# Side-chain swaps in a nanobody against a phage gp6-like head-tail connector protein

A binder to this site had to cover exposed hydrophobic side chains on a largely helical surface while also accommodating the acidic and polar groups around them. The target was a phage gp6-like head-tail connector protein from Bacillota, and the binder was a 113-residue nanobody (VHH).

Target sequence: MKISDVTIDDLKEYAHVYHNEDDKLFTSILAAGKSYIKGYTGLSIEKMDELEDITIVLFVLSNEMYDNRTFSVQDDKVNFVVKSILDMHSINLL

Starting nanobody: QVQLQESGGGLVQPGGSLRLSCAASGTSISDDLMGWYRQAPGKERELVASIFNRGRTLYAESVEGRFTISRDNVKNTLYLQMNSLKPEDTAMYYCRDLLAASWGQGTQVTVSS

In silico complex, binder last:
Amino acid sequence: MKISDVTIDDLKEYAHVYHNEDDKLFTSILAAGKSYIKGYTGLSIEKMDELEDITIVLFVLSNEMYDNRTFSVQDDKVNFVVKSILDMHSINLL
Amino acid sequence: QVQLQESGGGLVQPGGSLRLSCAASGTSISDDLMGWYRQAPGKERELVASIFNRGRTLYAESVEGRFTISRDNVKNTLYLQMNSLKPEDTAMYYCRDLLAASWGQGTQVTVSS
């Protein structure tokens, strides 16, 4: 699954959200998650679509942001998964 | 300390099937984010499939509809059922526990006519 193909319905299903009251929040979270990954790795969206394990990061980040109503990652296990995948693909390590 | 051991690789003809197994020890995989990766000669390691702690699965587009990831929480074992195998599926296949940053040693899959 490519990161560009992820919808808010995908994020809602992962978060076990079955109502539409937070759809604007999920739209913002989807955008923030992609922006965070792009800033971390220095990759273009086209390159991120070729690295389909980056999509795992989008789901994990989005659920963390939704659960905490913040645009930051605070769970240590979430941080570890995010770093474990993104560091494999980052060009911004300098 | 998490240890992962892959098995079930081998030589198979195009259109054939294989089932890979990954036996885990040192953790319970029931709540872990698990995945299968593969690496063909001269290529980078790439995601094949993942299973999230909530049971959602995620597949690479190149294998979707042909491969199925699953786990048996009693046996603490991750599986990859590979159907309709193609020559481009030839690679070393690795099991990964993303929460522990652990990799298996790999099992070779060769699809050759």
């Amino acid at each position: 699954m490519k990161i560009s193909d992820v919808t808010i319905d995908d994020l809602k299903e992962y978060a076990h959200v079955y109502h539409n009251e937070d759809d604007k929040l999920f739209t913002s979270i989807l955008a923030a998650g992609k922006s965070y990954i792009k800033g971390y790795t220095g990759l273009s969206i086209e390159k991120m679509d070729e690295l389909e394990d980056i999509t795992i990061v989008l789901f994990v980040l989005s659920n963390e942001m939704y659960d905490n109503r913040t645009f930051s990652v605070q769970d240590d296990k979430v941080n570890f998964v995010v770093k474990s995948i993104l560091d494999m693909h980052s060009i911004n390590l300098l | 300390q998490v240890q992962l051991q892959e098995s079930g690789g081998g030589l198979v003809q195009p259109g054939g099937s294989l089932r890979l197994s990954c036996a885990a020890s040192g953790t319970s995989i029931s709540d872990d984010l698990m995945g299968w990766y593969r690496q063909a000669p001269g290529k980078e390691r790439e995601l094949v499939a993942s299973i999230f702690n909530r049971g959602r699965t995620l597949y690479a587009e190149s294998v979707e509809g042909r491969f199925t990831i699953s786990r048996d929480n009693v046996k603490n074992t991750l599986y990859l059922q590979m159907n309709s195998l193609k020559p481009e599926d030839t690679a070393m296949y690795y099991c990964r526990d993303l929460l522990a940053a652990s990799w298996g040693q790999g099992t070779q899959v060769t699809v050759s006519s």

All structures and effects on binding described here were a prediction model's estimates, and none was measured. Residues are numbered sequentially along each chain, without an antibody numbering scheme.

In the starting model, the binder's Leu33, Leu47, Ser50, Phe52 and Leu58 gathered around target Ile56. Its second complementarity-determining region (CDR2) also reached target Tyr14 and Phe59, while CDR3 lay against the helix bearing Phe80, Val81, Ser84 and Ile85. A script chose the swaps, all in the binder, and each candidate was compared with the baseline, the best design up to that point.

(1) With Phe52→Met in CDR2 and Ala101→Phe in CDR3, predicted binding was essentially unchanged. Methionine kept the contacts with target Tyr14 and Ile56 but lost Phe59, while Phe101 touched target Ser84 as well as Phe80. Elsewhere, binder Asn53 gained a hydrogen bond to Tyr14, and binder Leu33 came away from Ile56. Gains and losses may have balanced, and neither swap was kept.

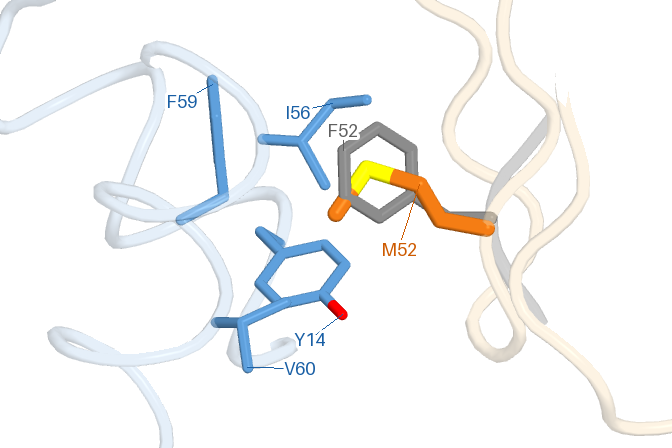
Phe52→Met, with the old side chain in gray, the new one in orange, and target Tyr14, Ile56, Phe59 and Val60 in blue. Each close-up shows one of several predicted models, with close polar atoms joined by dashes; the description keeps to bonds found in a majority of the models.

(2) The CDR3 swaps Ala100→Ser and Ala101→Asn improved predicted binding. Ser100 only grazed target Phe80, as alanine had, whereas Asn101 kept Phe80 and added target Ser84. Binder Arg96 lost its hydrogen bond to that serine. Small polar residues may suit this part of the loop, although their separate contributions could not be distinguished. Both entered the baseline.

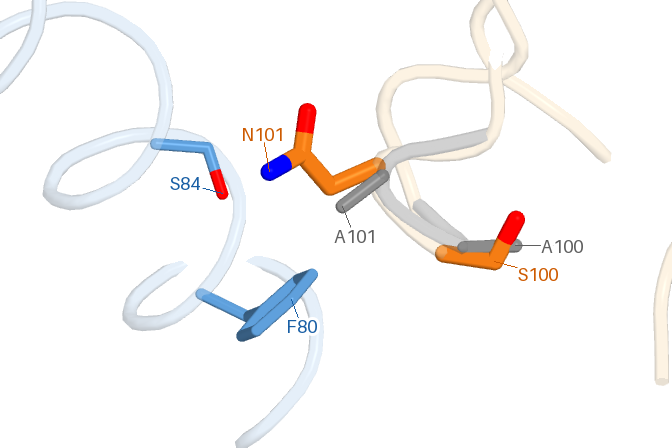
Ala100→Ser and Ala101→Asn beside target Phe80 and Ser84.

(3) A candidate carrying Arg96→Tyr and Asn101→Leu in CDR3 was predicted to bind far worse and was discarded. In the baseline, Arg96 had lain at the edge of contact with target Asp53, Ser84, Ile85 and Met88, and Asn101 had rested on Phe80 and Ser84. The candidate could not be placed reliably on the target, so there were no new contacts to explain the loss.

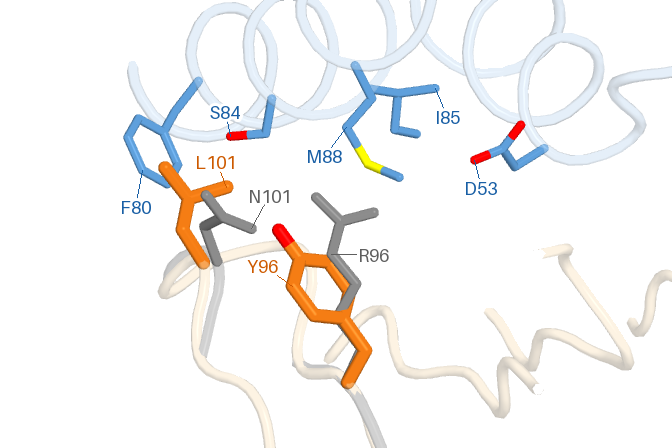
Arg96→Tyr and Asn101→Leu overlaid on the baseline pose, with target Asp53, Phe80, Ser84, Ile85 and Met88.

(4) Combining Phe52→Trp and Tyr59→Asn in CDR2 reduced predicted binding. Tryptophan retained target Tyr14 and Phe59 but exchanged Ile56 for Val60. Binder Arg56 also lost its contact with Phe59 and its salt bridge to target Asp10. Asn59 preserved the main-chain hydrogen bond to target Met1, so the bulkier ring at position 52 seemed the likelier cause. The baseline stood.

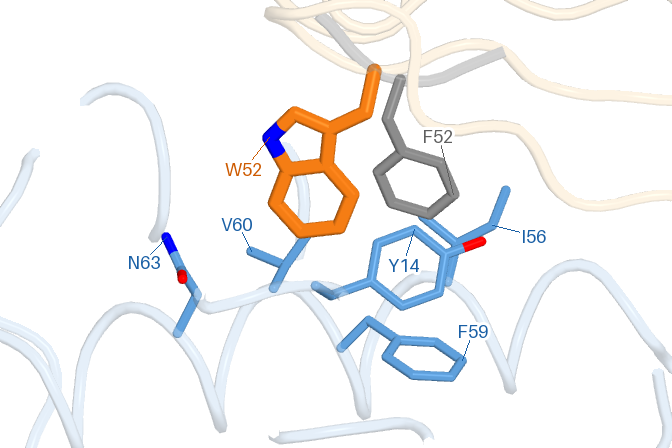
Phe52→Trp among target Tyr14, Ile56, Phe59, Val60 and Asn63.

(5) After Ser100→Gly and Asn101→Ile in CDR3, the nanobody was predicted to bind worse. Glycine gave up serine's marginal contact with target Phe80, and isoleucine lay against Phe80 without reaching Ser84. The hydrogen bond from binder Arg96 to Ser84 returned but evidently did not compensate. A more flexible loop or the missing asparagine contact could have been responsible, and both swaps were dropped.

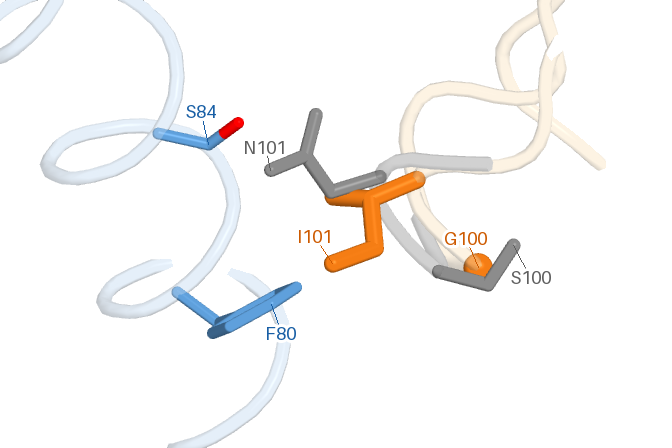
Ser100→Gly and Asn101→Ile with target Phe80 and Ser84.

(6) The CDR2 pair Phe52→Glu and Tyr59→Leu greatly reduced predicted binding and was not retained. No dependable arrangement of the complex emerged. Phe52 had covered target Tyr14, Ile56 and Phe59, and burying a carboxylate among those side chains would probably be costly. An effect at binder position 59, previously bonded through its backbone to target Met1, could not be excluded.

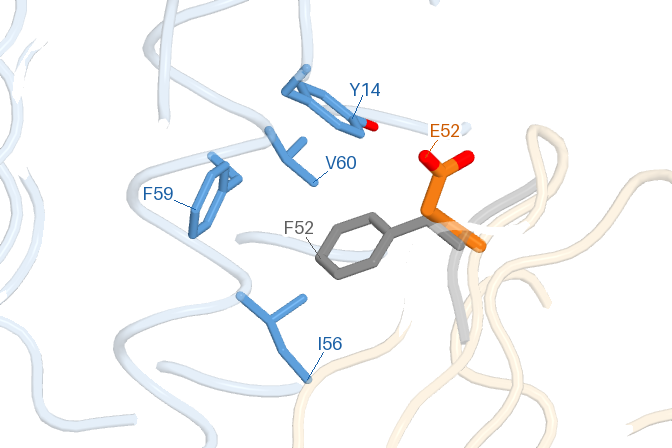
Phe52→Glu superimposed on the baseline pose, with target Tyr14, Ile56, Phe59 and Val60.

(7) With Arg54→Tyr in CDR2 and Leu99→Phe in CDR3, predicted binding was sharply reduced. Arg54 had donated a hydrogen bond to the backbone of target Tyr14 and leaned on His16, while Leu99 had contacted target Val81. Either aromatic ring may have fitted poorly, but the candidate's position was too uncertain to show this. The baseline was left as it was.

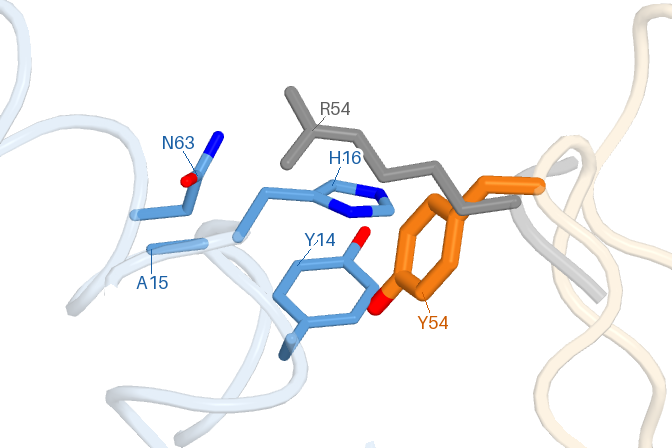
Arg54→Tyr overlaid on the baseline pose, near target Tyr14, Ala15, His16 and Asn63.

(8) The single CDR2 swap Arg56→Lys improved predicted binding and was carried forward. Lysine lay against target Tyr14 and Phe59 as arginine had, but without the salt bridges to target Asp10 and Glu13. Those charge pairs therefore appeared dispensable, and the hydrocarbon part of lysine seemed sufficient to cover the rings. The contacts did not explain the gain itself.

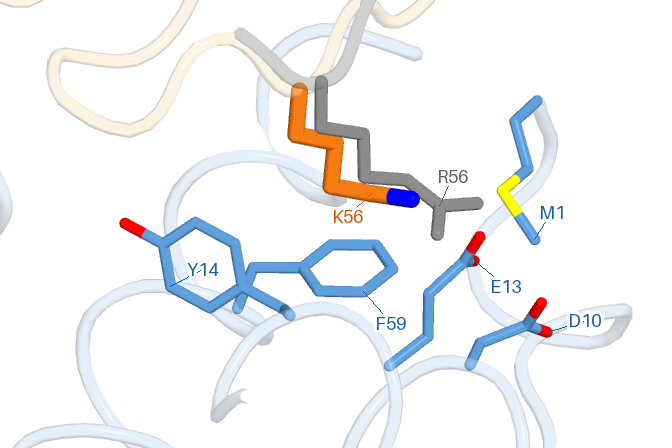
Arg56→Lys with target Met1, Asp10, Glu13, Tyr14 and Phe59.

(9) Phe52→Leu, alone in CDR2, left predicted binding about the same. Like methionine, leucine held target Tyr14 and Ile56 and lost Phe59. Binder Leu47 and Leu98 gained contacts with target Glu52 and Ile56, respectively, and binder Asn53 formed a hydrogen bond to Tyr14. Binder Arg54, however, lost its bonds to target Asn63 and the Tyr14 backbone. An aromatic ring thus seemed optional at position 52, though the baseline kept phenylalanine.

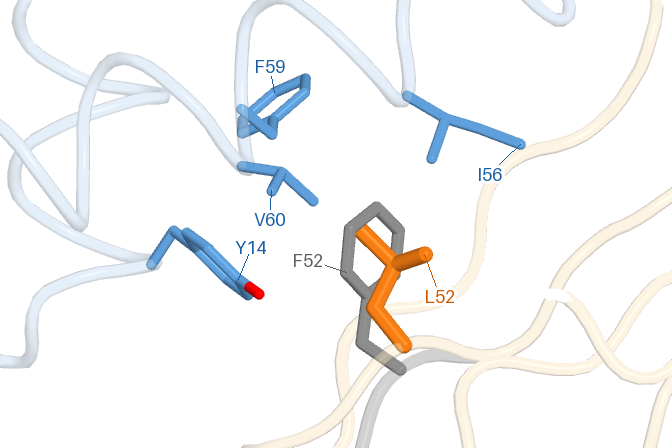
Phe52→Leu beside target Tyr14, Ile56, Phe59 and Val60.

(10) The candidate with Phe52→Ser in CDR2 and Leu99→Tyr in CDR3 was predicted to bind much worse and was set aside. The nanobody sat differently on the target, with Ser52 making no consistent contact. Tyr99 met target Ile56, whereas leucine had only brushed Phe80 and Val81. Removing the hydrophobic side chain at position 52 may have released the original arrangement, or the tyrosine may have encouraged another.

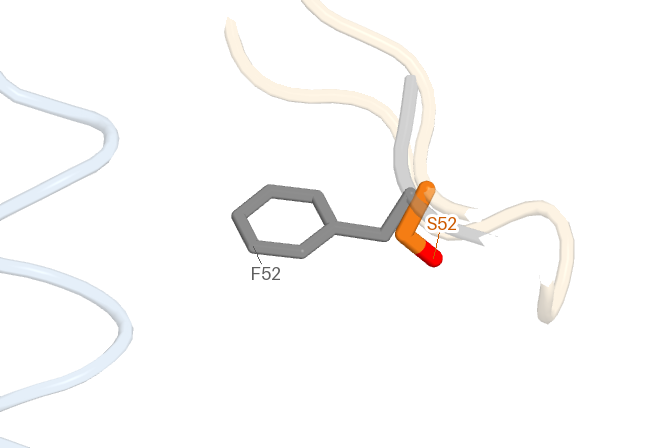
Phe52→Ser with the baseline binder laid onto the candidate's pose, where no target residue is near enough to be drawn.

(11) With Arg54→Lys in CDR2 and Leu98→Phe in CDR3, the nanobody was predicted to bind better. Lys54 kept the contact with target Tyr14 and the hydrogen bond to Asn63, but lost arginine's bond to the Tyr14 backbone and its salt bridge to Asp67. Where Leu98 had touched target Ile85, Phe98 spanned Ile56, Val81 and Ile85. This broader hydrophobic coverage was a plausible source of the gain, although neither swap was tested alone. Both joined the baseline.

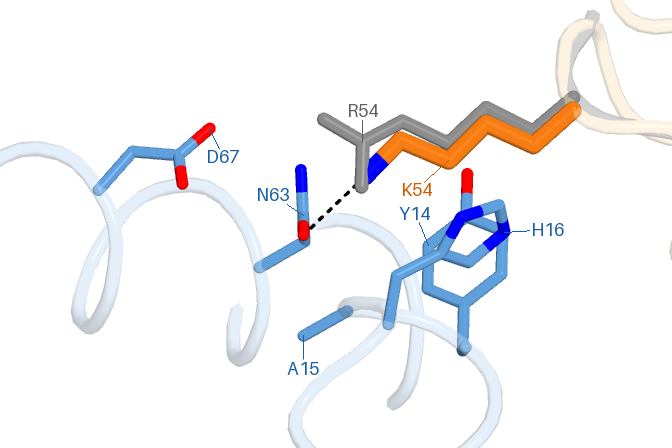
Arg54→Lys with target Tyr14, Ala15, His16, Asn63 and Asp67.

(12) Tyr59→Ile in CDR2 together with Asn101→Arg in CDR3 reduced predicted binding, and neither was adopted. Ile59 maintained the backbone bond to target Met1, while Arg101 kept target Ser84 but left Phe80. Binder Phe98 lost target Val81 and gained a backbone hydrogen bond with Ser84. Binder Tyr37 and Phe52 picked up target Met88 and Val60, respectively. Poorer coverage of Phe80 and Val81 may have outweighed these additions.

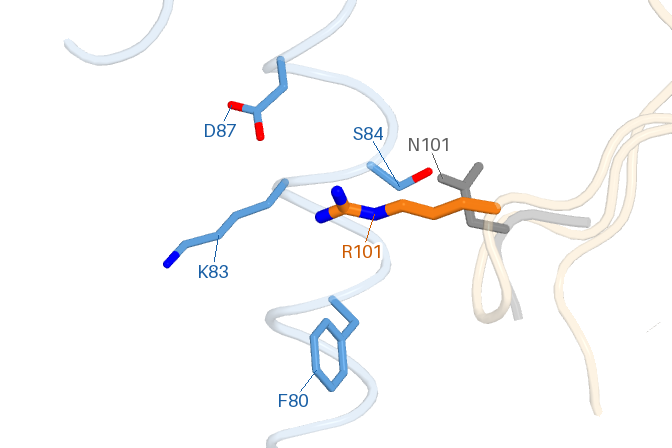
Asn101→Arg near target Phe80, Lys83, Ser84 and Asp87.

(13) The CDR3 swaps Arg96→Thr and Ser100→Asn strongly reduced predicted binding and were rejected. In this baseline, Arg96 was hydrogen-bonded to both the side chain and the backbone of target Ser84, while Ser100 merely skimmed Phe80. Threonine was probably too short to replace those bonds, but no trustworthy model of the complex was obtained to confirm it.

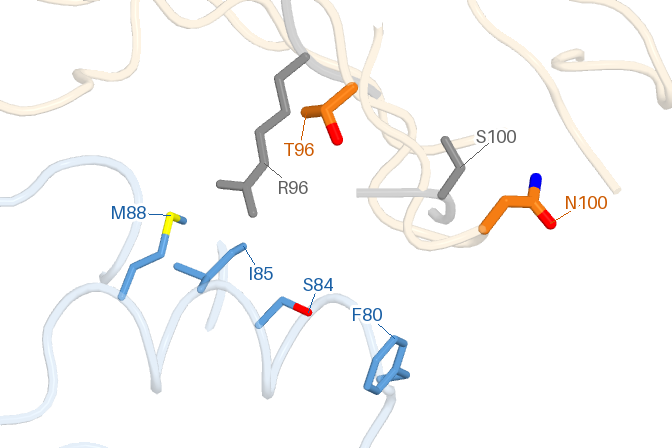
Arg96→Thr and Ser100→Asn with target Phe80, Ser84, Ile85 and Met88.

(14) With Ser50→Tyr as the only swap, predicted binding was greatly reduced. This CDR2 position still touched target Ile56, but binder Leu33 moved from Ile56 to Val81, and binder Lys54 came off target Tyr14. Binder Lys56 gained a salt bridge to target Glu13, and binder Leu99 reached Lys77. The pattern suggested that a large ring displaced its neighbors where serine had fitted closely. Ser50 stayed.

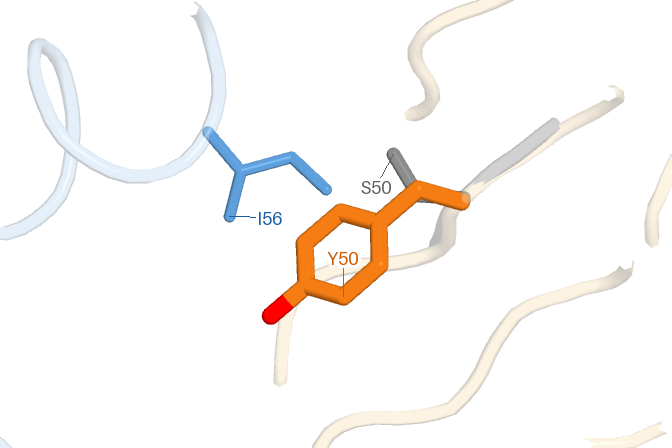
Ser50→Tyr beside target Ile56.

(15) A candidate bearing only Arg96→Ser in CDR3 was predicted to bind far worse. Serine made no lasting contact in place of arginine's hydrogen bonds to target Ser84. Binder Asn101 also lost Ser84, and binder Trp103 lost target Met88, while binder Lys56 gained a salt bridge to Glu13. The long arginine side chain appeared to help seat CDR3 against the helix, and it was retained.

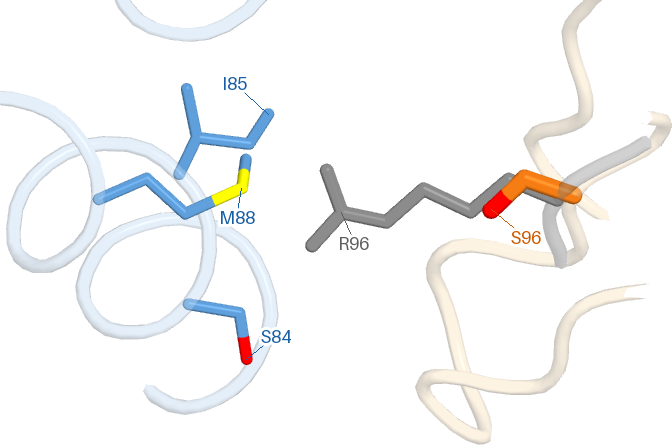
Arg96→Ser with target Ser84, Ile85 and Met88.

(16) Phe52→Tyr in CDR2 reduced predicted binding by a large margin. Tyrosine kept target Tyr14 but lost both Ile56 and Phe59. Binder Lys54 shifted from target Tyr14 and Asn63 to His16, and binder Lys56 lost Phe59. Since the only chemical difference was a hydroxyl, the site probably lacked room or a hydrogen-bonding partner for it. Phenylalanine remained in the baseline.

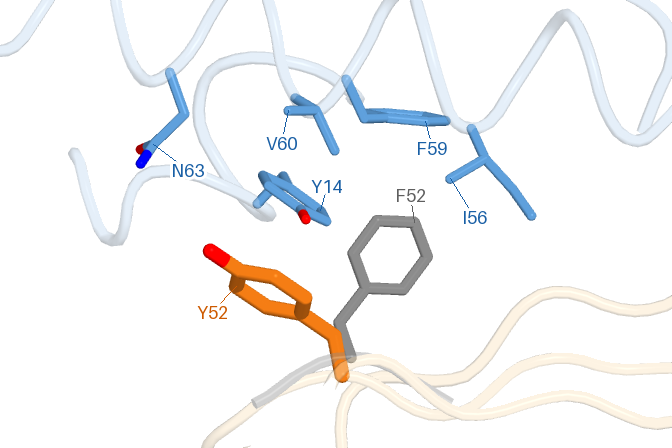
Phe52→Tyr among target Tyr14, Ile56, Phe59, Val60 and Asn63.

(17) The CDR2 swap Ser50→Leu gave a candidate predicted to bind much worse, which was not kept. Serine had sat against target Ile56, but the leucine variant found no convincing placement. Together with the tyrosine result at this position, this suggested that space was limiting, even for a hydrophobic side chain chemically suited to isoleucine.

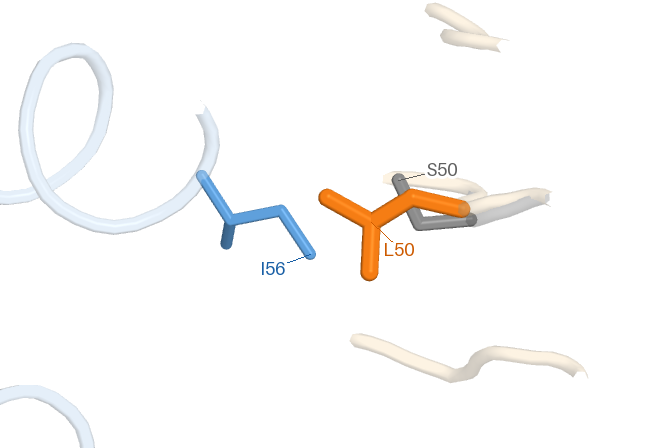
Ser50→Leu superimposed on the baseline pose, beside target Ile56.

The best design overall was candidate 11, which carried Arg54→Lys, Arg56→Lys, Leu98→Phe, Ala100→Ser and Ala101→Asn. It was predicted to bind far better than the starting nanobody, and its interface was modelled with moderate confidence.

Final nanobody: QVQLQESGGGLVQPGGSLRLSCAASGTSISDDLMGWYRQAPGKERELVASIFNKGKTLYAESVEGRFTISRDNVKNTLYLQMNSLKPEDTAMYYCRDFLSNSWGQGTQVTVSS

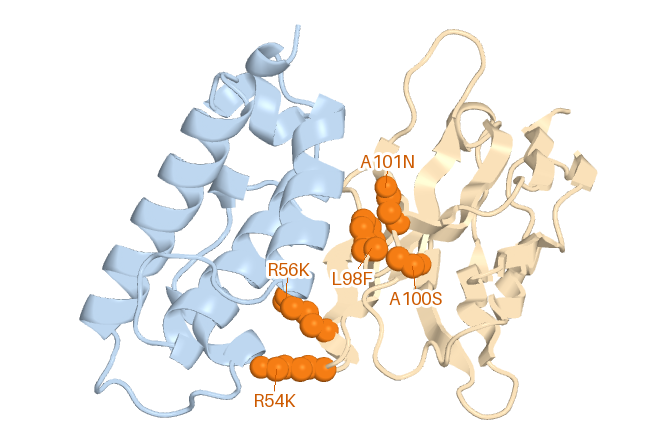
The whole final complex, with the target in pale blue, the binder in pale orange, and side chains that differ from the start as orange spheres.

The predictions favored close hydrophobic coverage of target Ile56 and the surrounding Tyr14, Phe59, Val81 and Ile85. Binder position 52 called for a nonpolar side chain of moderate size: phenylalanine, leucine or possibly methionine. Position 50 favored the small serine, and Phe98, introduced with Lys54, linked Ile56 to the helix under CDR3. Binder Leu33, Leu47 and Leu58 completed this cover, and binder Tyr37 hydrogen-bonded to target Asp53, but these positions were never varied.

Around that core, the predictions favored arginine at binder position 96, within reach of target Ser84, and lysine at position 56, against the target's aromatic rings. Binder Lys54, Ser100 and Asn101 were supported only by paired swaps. Binder Tyr59 met the target through its backbone, although no candidate that replaced it matched the baseline.

The clearest things to avoid were bulk at position 50, tyrosine at position 52 and a short side chain at position 96. Paired swaps also argued against tryptophan, glutamate or serine at position 52. Salt bridges to the target's acidic residues were a poor guide, since predicted binding improved in candidates that lost them and fell in others that gained them while the packing was disturbed.